Scientist: The target is a response regulator from Bacilli, possibly just one domain of it: MIKTAICDDIPQMADAVEELLIQYNQKLFEASVFYYPQNLIRHMKKTEFDLFILDIEFPNTTGIDLAEVIRKNNLNVPIIFLTNYREYMEDVFKVQTFDYIIKPVTKENFFPVLDRVLRYLDVGEERFIFSYNKKSYSLKLNELVYFEKNRRQVIIHTLNEVYVSNMSTTTILSELNDCFVQVHTSFIVNVKYIKEIGNNFLILKKDNNNSIEVPISRKYKETARDKILMKLRDIV

The starting binder is a nanobody: QLQLVESGGGLVQAGGSMRLSCAASGSISAVSMGWHRQAPGKQRELVAAISIKAKKYDDSVKGRFTISRDNTKNTVYLQMNSLKVEDTAVYYCAREIMLINDATYWGQGTQVTVSS

In silico complex, binder last:
Amino acid sequence: MIKTAICDDIPQMADAVEELLIQYNQKLFEASVFYYPQNLIRHMKKTEFDLFILDIEFPNTTGIDLAEVIRKNNLNVPIIFLTNYREYMEDVFKVQTFDYIIKPVTKENFFPVLDRVLRYLDVGEERFIFSYNKKSYSLKLNELVYFEKNRRQVIIHTLNEVYVSNMSTTTILSELNDCFVQVHTSFIVNVKYIKEIGNNFLILKKDNNNSIEVPISRKYKETARDKILMKLRDIV
Amino acid sequence: QLQLVESGGGLVQAGGSMRLSCAASGSISAVSMGWHRQAPGKQRELVAAISIKAKKYDDSVKGRFTISRDNTKNTVYLQMNSLKVEDTAVYYCAREIMLINDATYWGQGTQVTVSS
């Protein structure tokens, strides 16, 4: 289940969002409702949320301030803002928001955002299956960080371990979803782990203490950058 | 990243008034902003903060200082009235996170000196 924090100081709005989550899929979301940002921050010390749905305006703070607190410990968690107007667009962009919904929240404006959240979180049981040394492996796609091709072998870098297999780039790509992008003849990356996009390189981050630089070759530069930017945020 | 530039400091007589300005390099309309000060030999302290709907002041300046902002100019102001010698400090503008009493971006500071 997707652990979801809803933070809005207007109870009717928070209840409406929770009801829409149930209407979307009764079993996918485990929603926790917070009327006060301070209560959410306290609860975050013992619960890791997979999704945040935040109002921007609070009596004594802002949802952007709350989002910055969230980003101190979780760079990639989807944050959806709810607002009455578009005037906060620049501010929400700076905290790497996933989406921005103009109130009132309806099936029509919310369900497509939830579809993209599910795709981003890789909630399905999508698996990468390979063999090496007569053993078969099945790994969740969302745990794969990047692939490094070395002649006939591929080095499969995951959150926990490194695996090796004999696979062609074409075969590797055929087993992946569209969250994976080839950025070099020797490198395929999971967009989920990209922290920084440079001119000729990417920075991937497994967690706050581990990062790796991956080159972008000239052949892939423009198409890879466009695909990565589309996956990380809406076109603005 | 957000850049903050303070101006308006200087020398003023006790009982006088002064207005500080903080120009931001980008939008501040949906974030909290604050003014801090650091007197000689003392720790930096929050003087005033402003969110979308609310303002907060240190007890030592309530009724004398007013924080405000102009979102069309990306500027925060601190109006300081009835200045005391004890208000002498370097004043810093900051991007404030009021929820955790912390700040993420700082200006270079502007000196305010109140003479008796």

With each chain numbered sequentially, not by an antibody scheme, where do the two meet?

Colleague: On several target helices and the loop from Ile56 to Thr62, a surface mixing acidic residues such as Glu57, Asp65 and Asp91 with hydrophobic ones such as Ile64, Val69 and Tyr88. All three binding loops of the nanobody, CDR1 to CDR3, take part. Every structure and outcome here is computed, and none comes from an assay.

Scientist: What happens with Ile52 to Ser, in the binder's CDR2?

Colleague: Predicted affinity falls sharply. Ile52 rests against the target's Glu57, Thr62 and Tyr88, whereas the serine design has no reliable placement. A small polar side chain probably cannot supply that packing. The starting design remains the current lead.

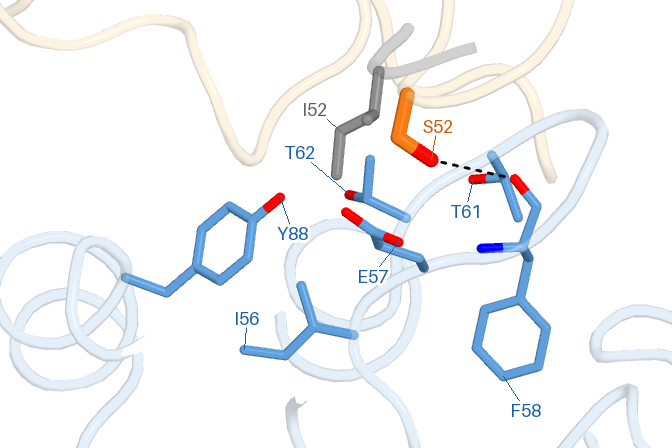
Binder Ile52 to Ser, with the old side chain gray, the new one orange, and target residues including Glu57, Thr62 and Tyr88 blue. The close-ups each come from a single predicted structure, whose polar contacts are dashed; the text goes by what most predictions agree on, which may be fewer bonds.

Scientist: And Ser27 to Arg, in CDR1?

Colleague: It is predicted to be tolerated, with binding about the same. Ser27 lies against the target's Glu90 and hydrogen bonds to Asp91 and, through its backbone, Lys94. Arginine instead forms salt bridges with Glu90 and Asp91 and bonds to the backbone of Glu87, while binder Ala30 loses its backbone bond to Asp91. Gains and losses may cancel, and serine stays.

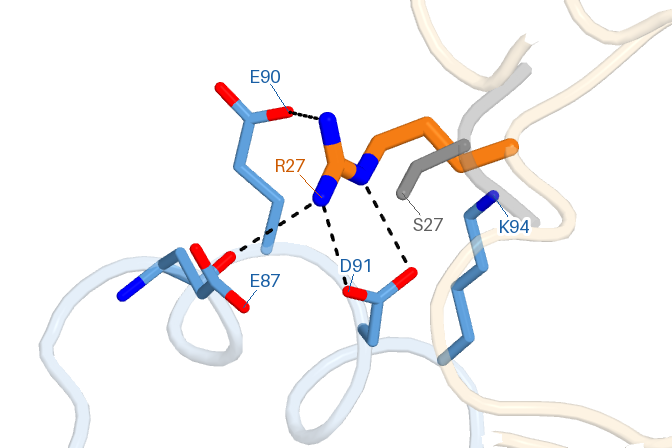
Binder Ser27 to Arg, beside target Glu87, Glu90, Asp91 and Lys94.

Scientist: What about Val31 to Asp, in the same loop?

Colleague: That design is predicted to bind far more weakly. Val31 makes a hydrophobic contact with the target's Ile64, and with aspartate no convincing complex emerges. The likely trouble is a negative charge on a nonpolar spot, close to the target's Asp65 and Asp91. Valine is kept.

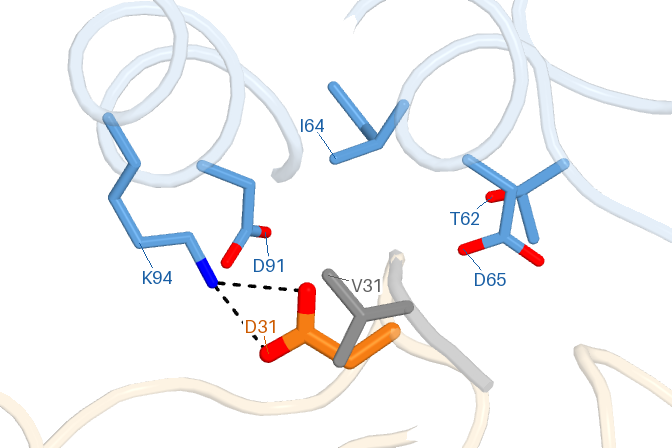
Binder Val31 to Asp, with target residues including Ile64, Asp65 and Asp91.

Scientist: How does Glu96 to Ile, in CDR3, fare?

Colleague: Predicted affinity rises, and this becomes the current lead. Both side chains only graze the target's Asp65. Elsewhere, binder Ile52 gains contact with target Ile56, and binder Ala30 loses its backbone bond to target Asp91. These contacts do not clearly explain the gain, though removing a negative charge near an acidic surface may help.

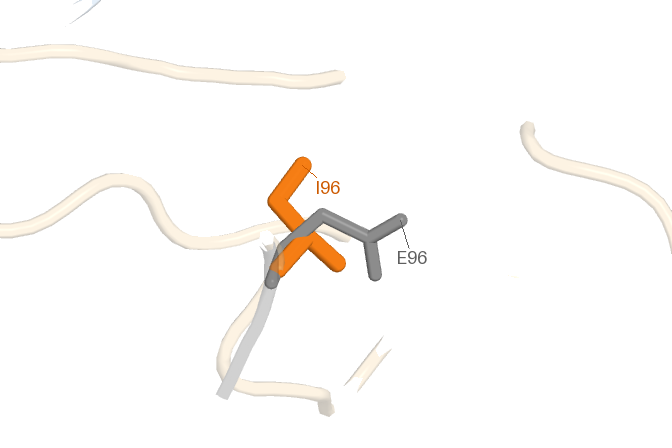
Binder Glu96 to Ile, with no target residue near enough to be drawn.

Scientist: With Ile96 in place, what does Arg95 to Trp do next door?

Colleague: It gives a better predicted binder. Arg95 forms salt bridges with the target's Asp65 and Glu68. Tryptophan gives those up, but lies against Ile64, Glu68 and Lys94 and hydrogen bonds to Asp65. Its broad ring seems to suit this mixed surface, covering nonpolar atoms while still offering a hydrogen bond donor.

Binder Leu2 and Ile97 also gain contacts with target Lys94 and Glu68, respectively. Binder Ala30 regains its bond to target Asp91, while binder Ile52 loses target Ile56. Trp95 joins the current lead.

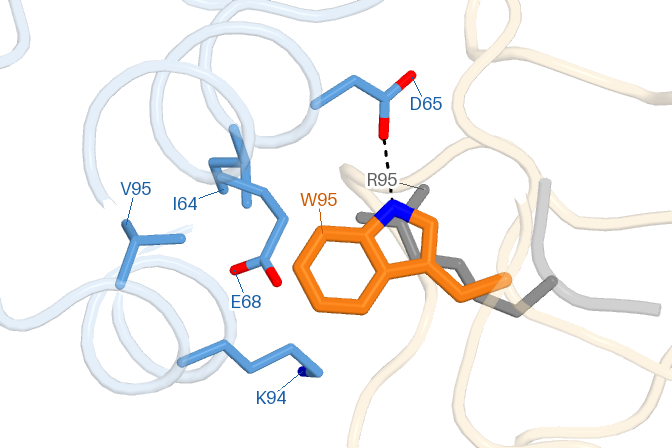
Binder Arg95 to Trp, among target Ile64, Asp65, Glu68, Lys94 and Val95.

Scientist: Back in CDR1, what comes of Ser32 to Glu?

Colleague: The replacement is predicted to be very damaging. Ser32 hydrogen bonds to the target's Asp65 through both backbone and side chain, and the glutamate design cannot be placed with confidence. A longer, negative side chain would plausibly crowd and repel that aspartate. Serine remains.

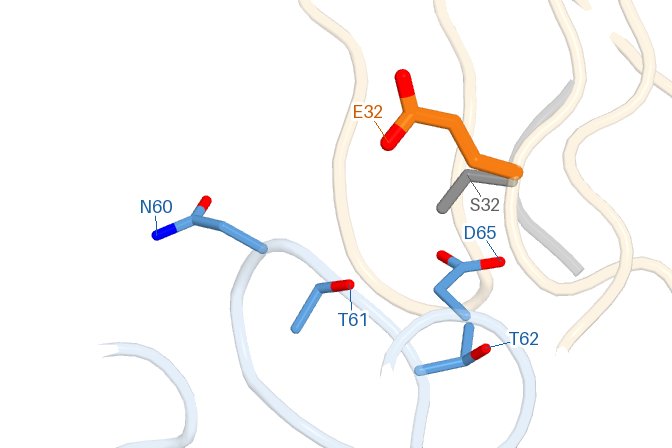
Binder Ser32 to Glu, overlaid on the earlier pose, with target Asn60, Thr61, Thr62 and Asp65.

Scientist: And Ser29 to Ile, also in CDR1?

Colleague: This design is predicted to bind more tightly. In the current lead, Ser29 touches the target's Tyr88 and hydrogen bonds to Asp91. Isoleucine keeps both partners, bonding to Asp91 through its backbone, and its larger nonpolar surface probably fits the tyrosine ring better. Ile29 is carried forward with Trp95 and Ile96.

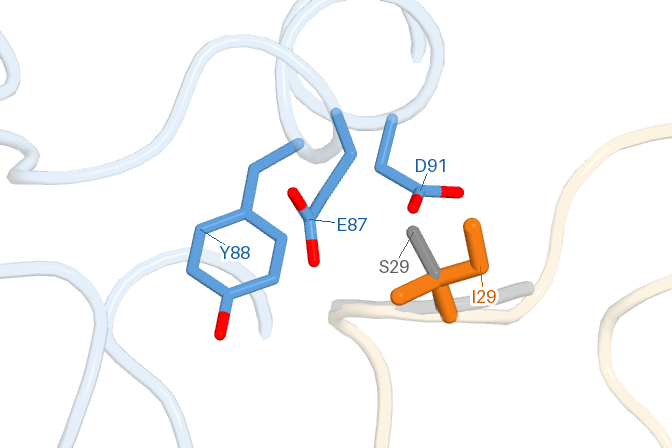
Binder Ser29 to Ile, beside target Glu87, Tyr88 and Asp91.

Scientist: What does Leu99 to Tyr do in CDR3?

Colleague: It makes a much poorer predicted binder. Leu99 nestles among the target's Pro37, Gln38, Thr61 and Leu66, but with tyrosine the binding arrangement is uncertain. The long, rigid ring may not fit the space that leucine fills, so the current lead stands.

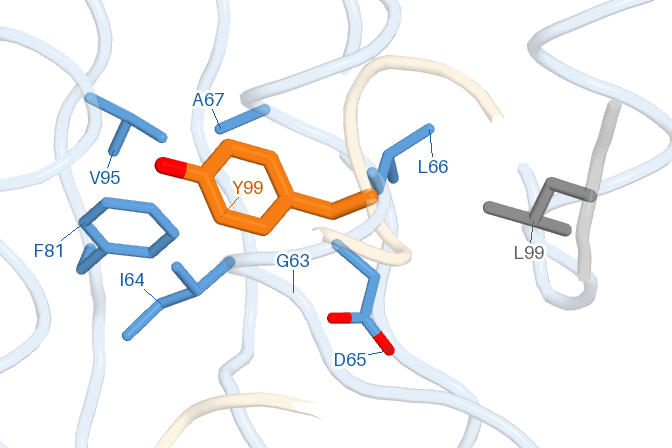
Binder Leu99 to Tyr, overlaid on the earlier pose, with target residues including Ile64, Asp65 and Leu66.

Scientist: How about Ile52 to Leu, in CDR2?

Colleague: Predicted affinity falls steeply. Leucine retains isoleucine's contacts with the target's Glu57, Thr62 and Tyr88 and adds Ile56, while binder Leu99 gains a backbone hydrogen bond to target Gln38. The contacts do not explain the loss, although isoleucine's branching near the backbone could matter for fit. Ile52 stays.

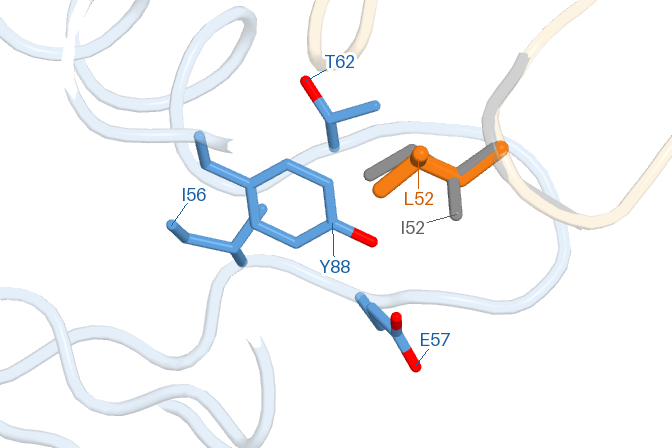
Binder Ile52 to Leu, with the old binder overlaid on the new pose, beside target Ile56, Glu57, Thr62 and Tyr88.

Scientist: What follows from Trp95 to Met, in CDR3?

Colleague: The design is predicted to bind much more weakly. Methionine only brushes the target's Glu68 and Lys94, and lacks tryptophan's contact with Ile64 and hydrogen bond to Asp65. Binder Leu99 gains contact with that aspartate, but binder Ser32 loses its backbone bond to it. Hydrophobic character alone seems insufficient here, and tryptophan is retained.

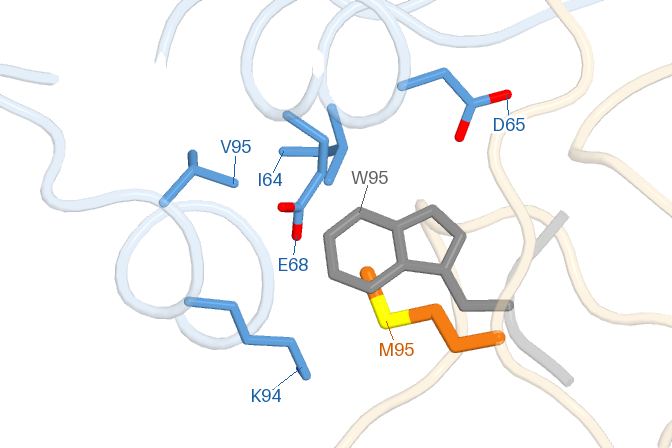
Binder Trp95 to Met, among target Ile64, Asp65, Glu68, Lys94 and Val95.

Scientist: And Thr104 to Met, further along CDR3?

Colleague: That is predicted to be strongly damaging. Threonine scarcely reaches the target's Glu68, while methionine settles against it, but binder Ile29 loses its backbone bond to target Asp91. The added bulk may shift the binder at the expense of CDR1. The current lead keeps threonine.

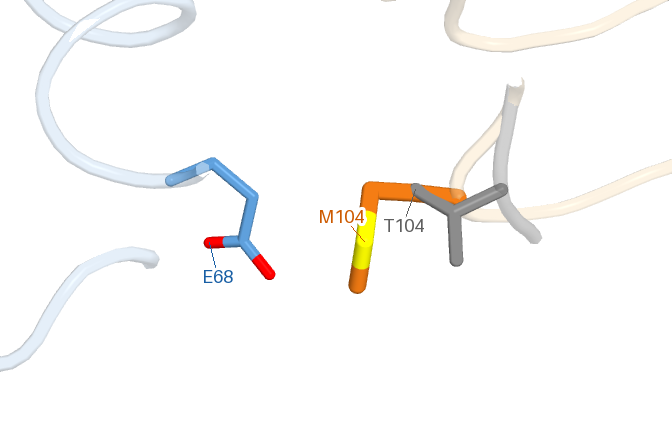
Binder Thr104 to Met, beside target Glu68.

Scientist: What about Ile100 to Trp, in the same loop?

Colleague: It is a far poorer predicted binder. Ile100 sits against the target's Val69 and Lys72, and the tryptophan design finds no dependable position. This patch may have room for a compact side chain but not a double ring. Isoleucine remains.

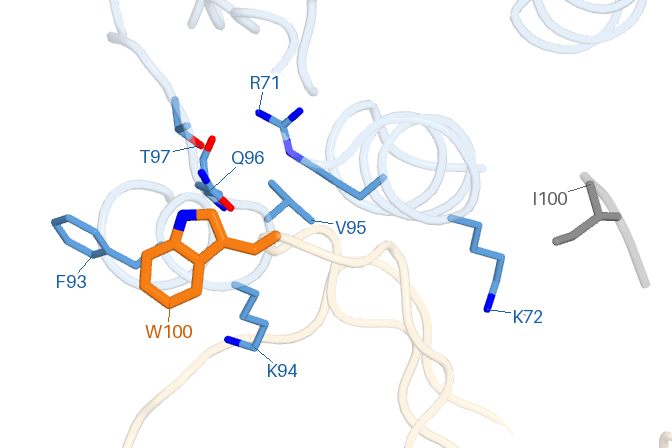
Binder Ile100 to Trp, overlaid on the earlier pose, with target residues including Arg71, Lys72 and Val95.

Scientist: How does Lys53 to Arg, in CDR2, compare?

Colleague: Predicted affinity falls, so lysine stays. Lys53 forms a salt bridge with the target's Glu57 and lies against it and Pro59. Arginine preserves all that, adding a salt bridge to Asp9 and contact with Phe58 on the target. Nothing in those contacts accounts for the decline.

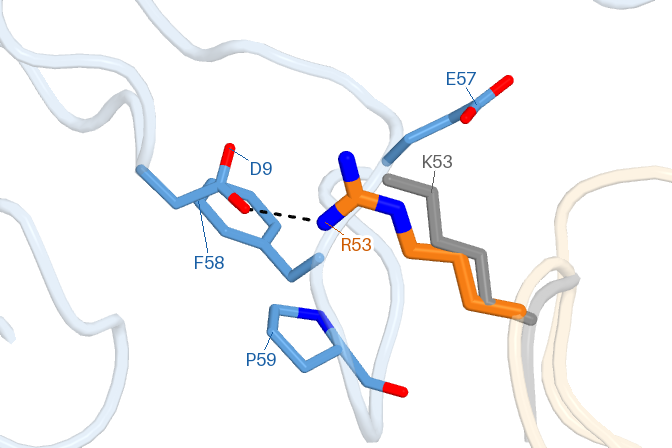
Binder Lys53 to Arg, with target Asp9, Glu57, Phe58 and Pro59.

Scientist: What is the effect of Ala30 to Lys, in CDR1?

Colleague: It is predicted to be severely damaging. Ala30 tucks against the target's Tyr88 and Asp91, its backbone bonding to Thr62 and Asp91. With lysine there is no trustworthy placement. Positive charge might seem suited to these acidic surroundings, but the space is probably too tight. Alanine is kept.

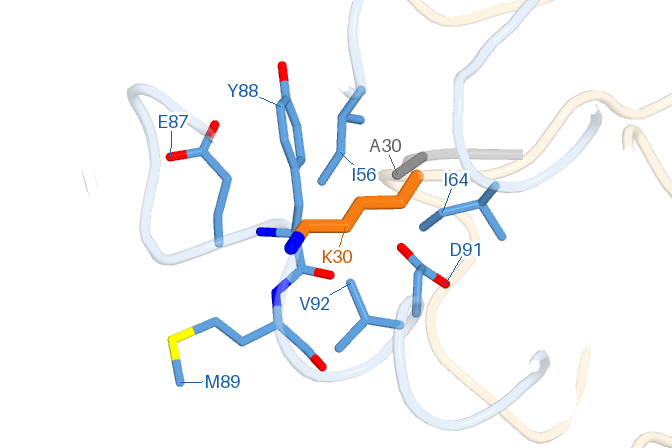
Binder Ala30 to Lys, overlaid on the earlier pose, with target residues including Ile64, Tyr88 and Asp91.

Scientist: And Ile52 to Met, in CDR2?

Colleague: This design is predicted to bind far more weakly. Methionine meets the same target residues as isoleucine, Glu57, Thr62 and Tyr88, while binder Ile29 loses its backbone bond to target Asp91. Together with the serine and leucine designs, this suggests that isoleucine's particular shape matters. The current lead is unchanged.

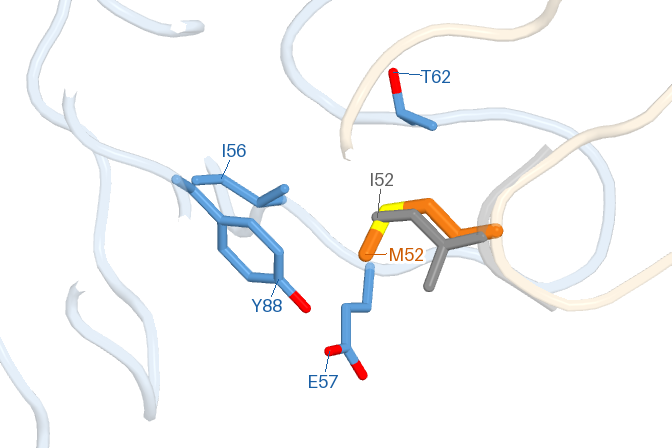
Binder Ile52 to Met, beside target Ile56, Glu57, Thr62 and Tyr88.

Scientist: What happens with Leu99 to Asn, in CDR3?

Colleague: There is a large fall in predicted affinity. Leucine's contacts with the target's Pro37, Gln38, Thr61 and Leu66 give way to an ill-defined complex. Asparagine is similar in size but polar, so, taken with tyrosine, the position seems to need both moderate size and nonpolar character. Leucine stays.

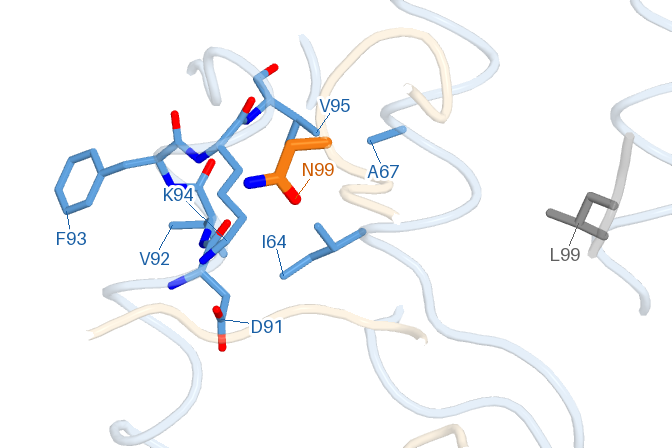
Binder Leu99 to Asn, overlaid on the earlier pose, with target residues including Ile64, Asp91 and Val95.

Scientist: How about Ser51 to Gly, in CDR2?

Colleague: The result is a much poorer predicted binder, and serine is retained. Ser51 skims the target loop from Pro59 to Thr62. Glycine makes no consistent contact, and binder Lys53 stops packing against target Glu57. Glycine's flexibility may loosen CDR2 and unsettle its neighbors.

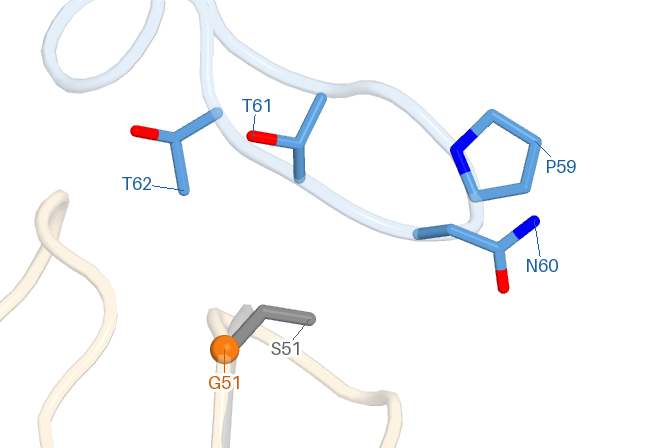
Binder Ser51 to Gly, beside target Pro59, Asn60, Thr61 and Thr62.

Scientist: Which design ranks highest overall?

Colleague: The one combining Ser29 to Ile, Arg95 to Trp and Glu96 to Ile, which is predicted to bind far more tightly than the starting design: QLQLVESGGGLVQAGGSMRLSCAASGSIIAVSMGWHRQAPGKQRELVAAISIKAKKYDDSVKGRFTISRDNTKNTVYLQMNSLKVEDTAVYYCAWIIMLINDATYWGQGTQVTVSS

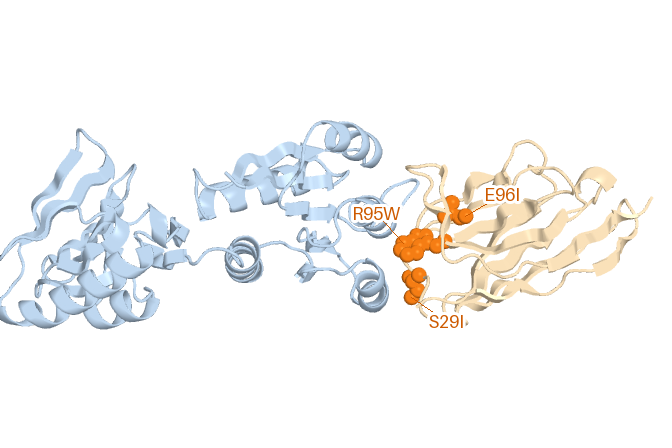
The whole final complex, with the target pale blue, the binder pale orange, and side chains that differ from the start as orange spheres.

Scientist: So what does this target want from a binder?

Colleague: The predictions favor closely fitting nonpolar side chains alongside uncharged hydrogen bond partners for the target's Asp65 and Asp91. In CDR1, that means Ile29 and a small Ala30 against target Tyr88, Val31 against target Ile64, and Ser32 bonding to target Asp65. Binder position 27 accepts either serine or arginine.

In CDR2, they favor Ser51, isoleucine specifically at 52, and lysine over arginine at 53, facing target Glu57. In CDR3, they favor tryptophan's broad ring at 95, isoleucine over glutamate at 96, and compact hydrophobic residues at 99 and 100, against target Leu66 and Val69. Binder Asp102 forms a salt bridge with target Lys72, though no replacement tests its importance.

The predictions argue against acidic side chains at binder positions 31 and 32, extra bulk at 30, 99, 100 and 104, small polar residues at 52 and 99, and glycine at 51. Even conservative replacements that add contacts can lower predicted affinity, so fit appears to matter more than how many target residues a side chain reaches.